# Antibody substitutions at a helical site on an HI0074 family protein

An aspartate on one of the target's helices sat in the middle of this site, touched by both backbone and side chains from the antibody's CDR-H2 loop. The target was a nucleotidyltransferase substrate binding protein of the HI0074 family, from Bacillales, and the binder was an antibody Fv.

Target sequence: MEALTIKQQHFLRQYKDWLDQVVEALALVVQFYRDGHEEQGDGLLSETIAGFERFGEENMTMRIIFGQEEERAQEWEQFQQHIYIGQDIPSLTDPIEKIAYITKETLPAFQRWRTIVEATLSET

Starting Fv: VH: QITLKESGPTLVKPTQTLTLTCTVSGFSLNWANVHWIRQPPGKALEWLGVIYGGGIIKYNAAFMSRLTITKDNSKNQVVLTMNNMDPVDTATYYCARMRPSENSFDYWGQGTLVTVSS VL: DIQMTQSPSSLSASVGDRVTITCKASQDISNKLAWYQQKPGKAPKLLIYDASSRYTGVPDRFSGSGYGTDFTFTISSLQPEDIATYFCQQSKSDPLTFGQGTKLEIK

Structure prediction before any mutation:
């Protein structure tokens, strides 16, 4: 992997800071569901997932950083699948099932992706 | 224009496996939930299951042991497979799009009648 | 499973009449109810969602009301093209369930 430019490093730090906020927001979503505040949980989750639309495969900087090397591109693709799955969760009818999807699938996938982003920043 | 269309065999023998394909146009399967619903002659509609835009799949527990729903986003296709067909499974089979925020079916396929008979 | 019971099962009325169809849920579904029109040999068409919201392009003569377990669908002035079967659907709990339908005929 080629060294990141100063602009790419700045973008990636902002992206990592966003990921930190998202991981905290997912924990709050689970808490809302556990407390019986399903509407607030759905709203926060939907807003959180929508925020990733701008960082999708159409984002040139994301493609430069994560799309060039096969292993990294596969990791990014796997993470994007969990964004798609996350958008489904508010549509489920059972809040127990919503909690299960987030705790067993979504949150671990976002935490893993955050570690990958941190590692990518450290290689600069 | 948004469309859905069911295709597959119209006659199936008892014990055989039914495979139906729903081909969609005018929207992305990544951003829409597609359900399978059937209507036995003269009877109420029965919900079979759903595949969500993100890939979550849910089945009606009454049919869950016999159902598989899959999709291929690049081909705009959702596929229903139902094993061990019986004459009581004779029905018109629909695929339908659900509006996520209103939990209602705004677009339906024309339906395909599947007859299960010797 | 939540059972949806419609009444009447069939109805005959004249053009211009006010028509009322009811749907009762076996347990509380809040406002998670939709109404559909189905003409013979055709797929259903969505009329009302969230118990009372008219779907885009649906004429003003169609309306819905209710909350909890008791829901009402009304055609304020019956037109000849309204001959169809009408049914409700709940979306509160899986599996999604439908009423058996009300067949509407013109006298």

Every structure and effect described here came from a computed prediction of the interface, and none was measured. HC and LC mark the binder's heavy and light chains, each numbered sequentially rather than by an antibody scheme.

In the starting model, that aspartate, target D88, accepted hydrogen bonds from the backbone of HC G54, G55 and I56. Around it, HC Y52 and I56 lay against the target surface, HC K58 paired with target E97, and CDR-H1 reached target Q87.

## 1. HC Y52E

The first mutant put glutamate in place of HC Y52, a CDR-H2 tyrosine that rested against target D88, S91 and L92. With Y52E, the predicted affinity for the target fell sharply, and the starting design was kept.

No reliable binding pose emerged, so there were no new contacts to read. A likely cause was repulsion between the new carboxylate and target D88.

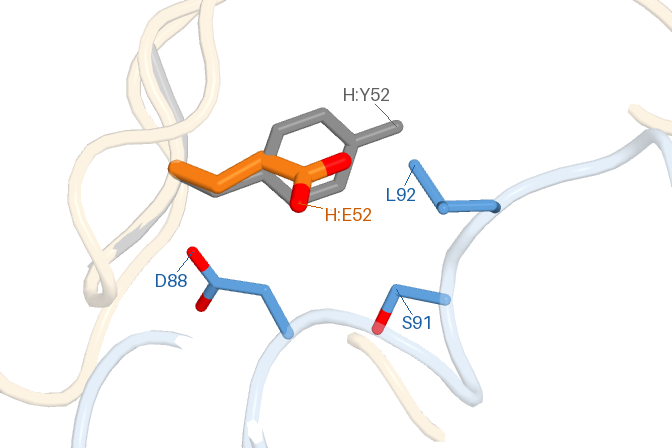
HC Y52E overlaid on the earlier pose near target D88, S91 and L92, with the old side chain gray, the new one orange and target residues blue. The close-ups each come from a single predicted structure, whose polar contacts are dashed; the discussion ignores those that don't recur across predictions.

## 2. HC G54Y

HC G54, whose backbone hydrogen-bonded to target D88, was changed to tyrosine. The prediction was that, with G54Y present, the binder's hold would loosen greatly, so the substitution was dropped.

The complex could not be modelled with confidence. Glycine takes little room and allows backbone angles that other residues resist, so a large ring may have crowded the target helix or distorted the CDR-H2 turn.

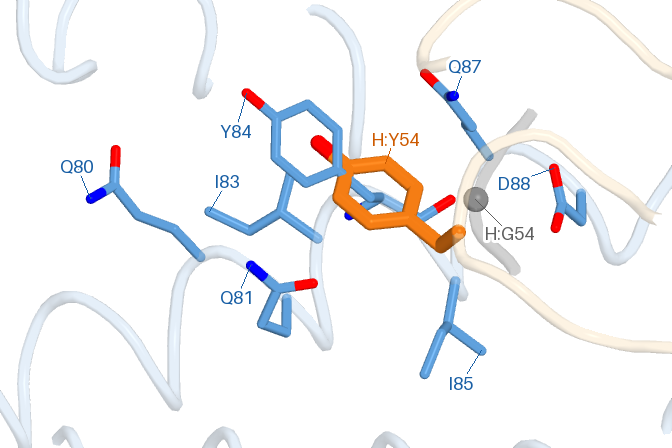
HC G54Y overlaid on the earlier pose, with target Q80, Q81, I83, Y84, I85, Q87 and D88.

## 3. HC W31K

In CDR-H1, lysine replaced HC W31, which had leaned on target Q87. Modelling suggested that, upon W31K, the binder gained affinity, and this mutant became the best design so far.

The lysine gave up that packing and formed a salt bridge with target E53. A long, positively charged side chain probably suited this polar patch better than a bulky indole did.

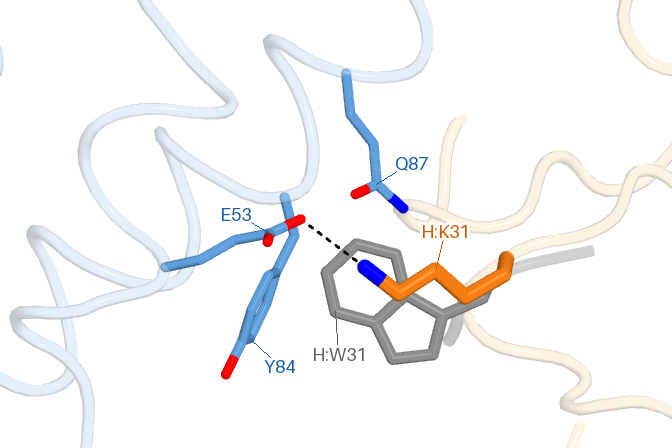
HC W31K with target E53, Y84 and Q87.

## 4. HC Y52K

With HC K31 carried forward, HC Y52 was changed to lysine, removing the ring that lay against target D88, S91 and L92. The Y52K variant was predicted to bind about as well as the best design so far, and it was not adopted.

The lysine still touched target D88 and hydrogen-bonded to both the side chain and backbone of target S91, but it no longer reached target L92. The polar contacts may have offset the lost packing. Either way, the position did not appear to need an aromatic ring.

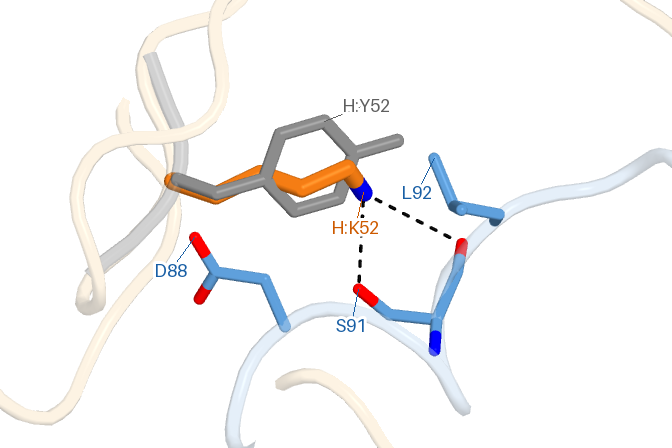
HC Y52K with target D88, S91 and L92.

## 5. HC I56H

Histidine replaced HC I56, a CDR-H2 residue that nestled among target I85, D88, L92 and Y101 while its backbone bonded to D88. With I56H, the computed affinity dropped steeply, leaving the best design so far unchanged.

The mutant had no dependable pose. Much of this patch was hydrophobic, and a flat, polar imidazole was plausibly a poor substitute for a branched aliphatic side chain.

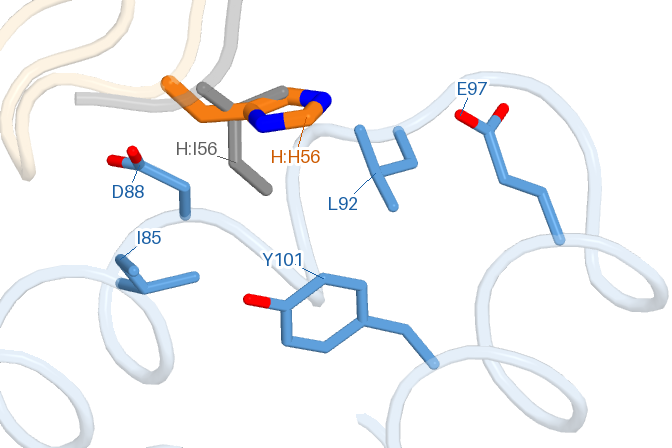
HC I56H with target I85, D88, L92, E97 and Y101.

## 6. HC N33R

HC N33 in CDR-H1, which only grazed target D88 and S91, became arginine. With R33 in the heavy chain, the binder's grip was expected to slacken severely, and the asparagine stayed.

Modelling did not settle on a bound arrangement. Although a positive charge might seem to complement target D88, arginine was probably too large for the space. Light contact did not necessarily mean there was room to spare.

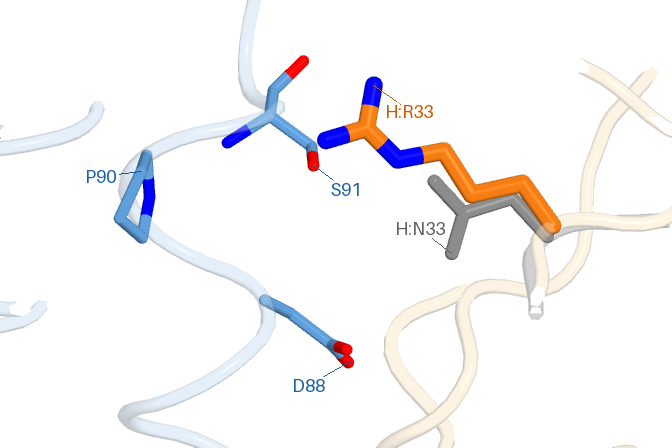
HC N33R overlaid on the earlier pose, with target D88, P90 and S91.

## 7. HC Y52L

Leucine was substituted for HC Y52, the tyrosine lying against target D88, S91 and L92. Modelling indicated that the binder gained affinity with Y52L, which joined HC W31K in the best design so far.

The leucine kept the packing against target D88 and S91, while neither it nor HC I56 now touched target L92. Those losses did not explain the improvement. One possibility was that a smaller, uncharged side chain let the loop seat more comfortably around target D88.

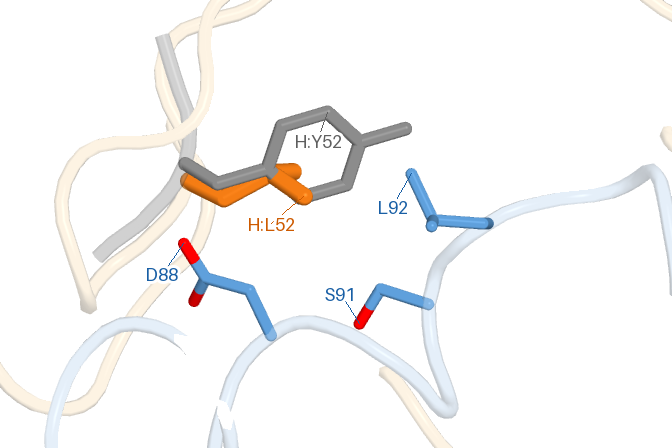
HC Y52L with target D88, S91 and L92.

## 8. HC I56N

In this new background, HC I56 contacted target I85, D88 and Y101 and retained its backbone bond to D88. It was changed to asparagine. The I56N variant was predicted to be a much weaker binder than the best design so far and was set aside.

The asparagine held on to target D88 alone, and the pose shifted. HC N30 and K31 came to rest on target Y84, but the hydrogen bonds from HC N30 to target Q87 and from HC N33 to target S91 disappeared, as did the salt bridge from HC K58 to target E97. Together with the histidine result, this suggested that hydrophobic packing at HC 56 helped position the whole interface.

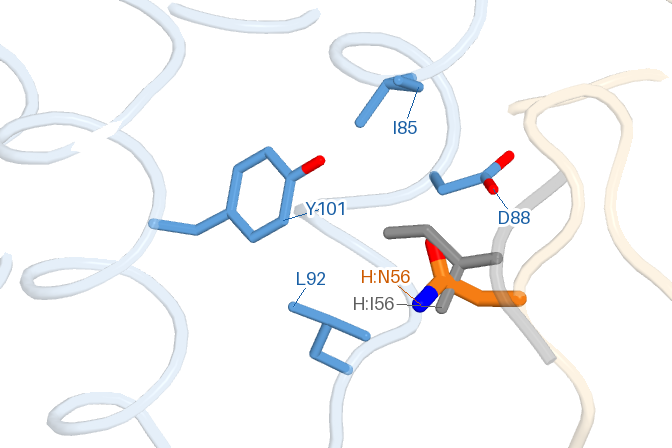
HC I56N with target I85, D88, L92 and Y101.

## 9. HC L52D

Aspartate replaced HC L52, which sat against target D88 and S91. With L52D, the modelled affinity fell a long way, so leucine was retained.

No trustworthy pose was found. Both acidic residues had now fared badly where tyrosine, lysine and leucine were accommodated, which pointed to repulsion from target D88 more than to side chain size.

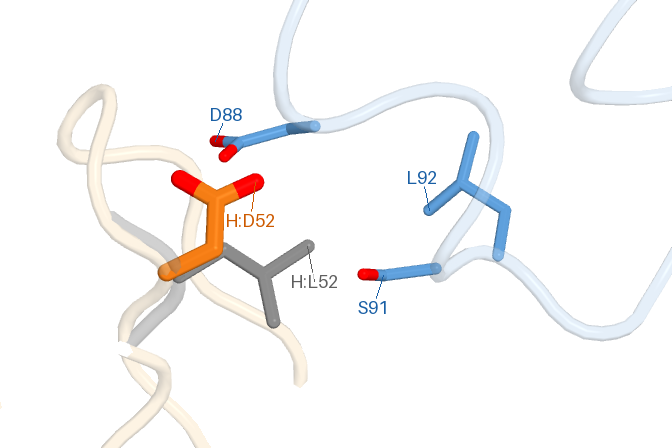
HC L52D overlaid on the earlier pose, with target D88, S91 and L92.

## 10. HC S101G

HC S101 in CDR-H3 had no consistent contact with the target and was changed to glycine. With S101G present, the binder's hold was predicted to stay about the same, and the serine remained.

The glycine backbone formed a hydrogen bond to target S91, while the backbone bond from HC N30 to target Q87 was lost. The gain in one loop may simply have cancelled the loss in the other.

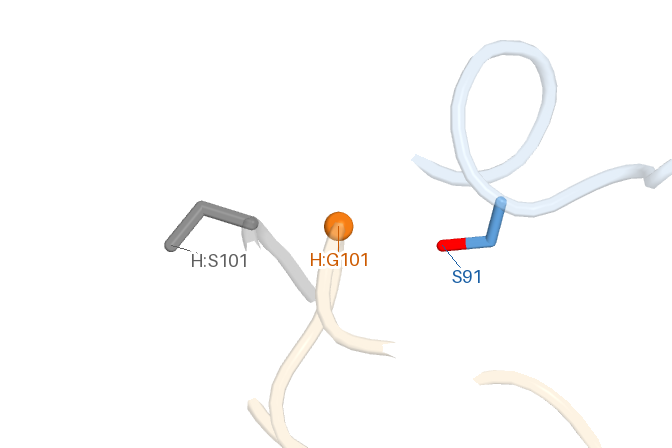
HC S101G with target S91.

## 11. HC N33I

In the best design so far, HC N33 hydrogen-bonded to target S91, and this mutant replaced it with isoleucine. Modelling suggested that, upon N33I, the binder lost a great deal of affinity, so it was not carried forward.

The isoleucine merely brushed target S91. HC L52 also lost its packing on that serine and HC K31 lost its salt bridge to target E53, although LC D94 gained a hydrogen bond to target T93. Since arginine had also done poorly, the position seemed to need a side chain that was both compact and polar.

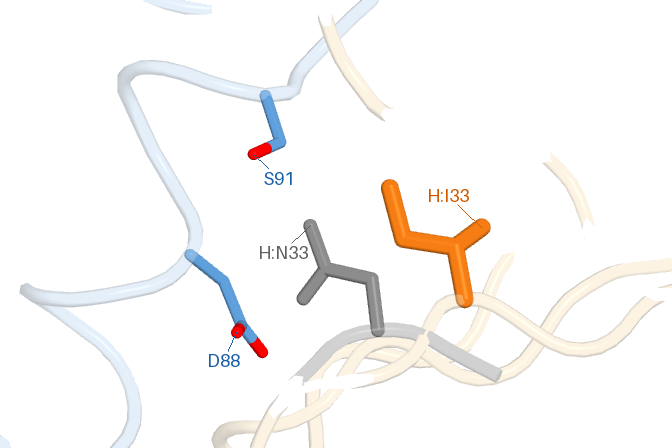
HC N33I with target D88 and S91.

## 12. HC K58L

Leucine took the place of HC K58, the CDR-H2 lysine that formed a salt bridge with target E97. The K58L variant was computed to be a far weaker binder than the best design so far, and the lysine was kept.

Its placement on the target was uncertain. Leucine cannot pair with a carboxylate, so the missing salt bridge was the simplest explanation, though no other replacement was tried here.

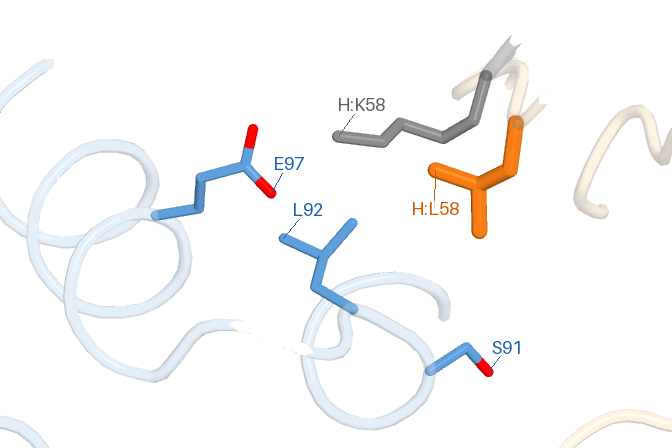
HC K58L with target S91, L92 and E97.

## 13. HC G54V

Valine was introduced at HC G54, whose backbone bonded to target D88. With G54V, the predicted affinity dropped heavily, and the glycine stayed.

The prediction gave no credible complex. Valine is much smaller than tyrosine yet was also poorly tolerated, suggesting that this turn needed either glycine's backbone freedom or its lack of a side chain.

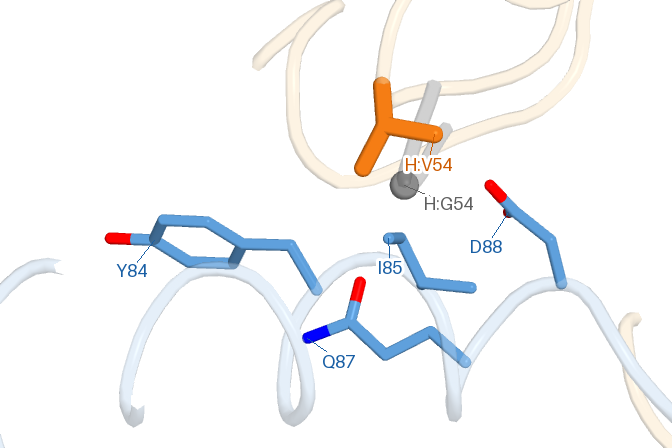
HC G54V overlaid on the earlier pose, with target Y84, I85, Q87 and D88.

## 14. HC M98A

HC M98 in CDR-H3, which made no lasting contact with the target, was shortened to alanine. With M98A present, the binder's hold was predicted to tighten, making this the best design so far.

The alanine did not engage the target either, but other residues in its loop did. HC S101 settled against target P90 and made a backbone hydrogen bond to target S91, while HC N103 bonded to the backbone of that same target serine. Removing the methionine's bulk probably allowed CDR-H3 to move toward the surface.

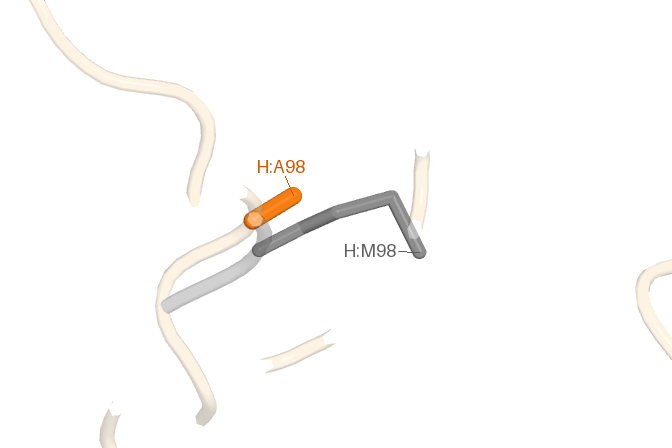
HC M98A, with no target residue close enough to be drawn.

## The best design and what the target favored

The best design overall carried HC W31K, Y52L and M98A, and it was predicted to bind far better than the starting Fv.

Final Fv: VH: QITLKESGPTLVKPTQTLTLTCTVSGFSLNKANVHWIRQPPGKALEWLGVILGGGIIKYNAAFMSRLTITKDNSKNQVVLTMNNMDPVDTATYYCARARPSENSFDYWGQGTLVTVSS VL: DIQMTQSPSSLSASVGDRVTITCKASQDISNKLAWYQQKPGKAPKLLIYDASSRYTGVPDRFSGSGYGTDFTFTISSLQPEDIATYFCQQSKSDPLTFGQGTKLEIK

Its interface was modelled with confidence. The heavy chain supplied most of it, with LC D94 in CDR-L3 adding hydrogen bonds to target T93.

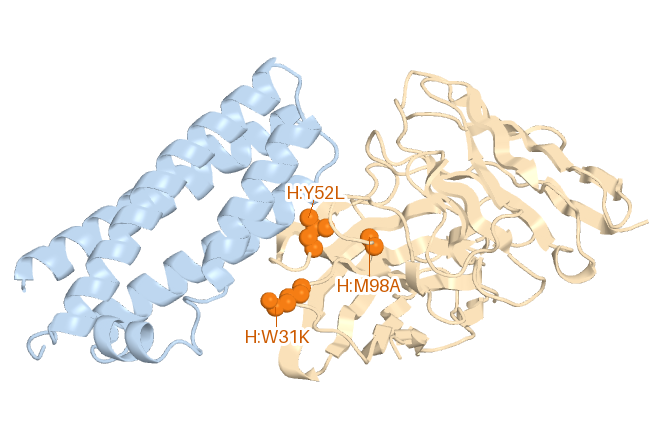
The whole final complex, with the target pale blue, the binder pale orange and the side chains at HC W31K, Y52L and M98A as orange spheres.

The predictions favored a CDR-H2 turn that cradled target D88 with the backbone of HC G53 through I56, keeping glycine at HC 54. Beside it, they favored a hydrophobic isoleucine at HC 56 against target I85 and Y101, and leucine was the best residue tried at HC 52. Lysines at HC 31 and 58 matched target E53 and E97. A compact hydrogen-bonding residue at HC 33 suited target S91, and a small one at HC 98 appeared to help CDR-H3 reach target P90 and S91.

The changes to avoid, by the same predictions, were acidic residues at HC 52, added bulk at HC 54, polar residues at HC 56, large or hydrophobic residues at HC 33, and loss of the positive charge at HC 58.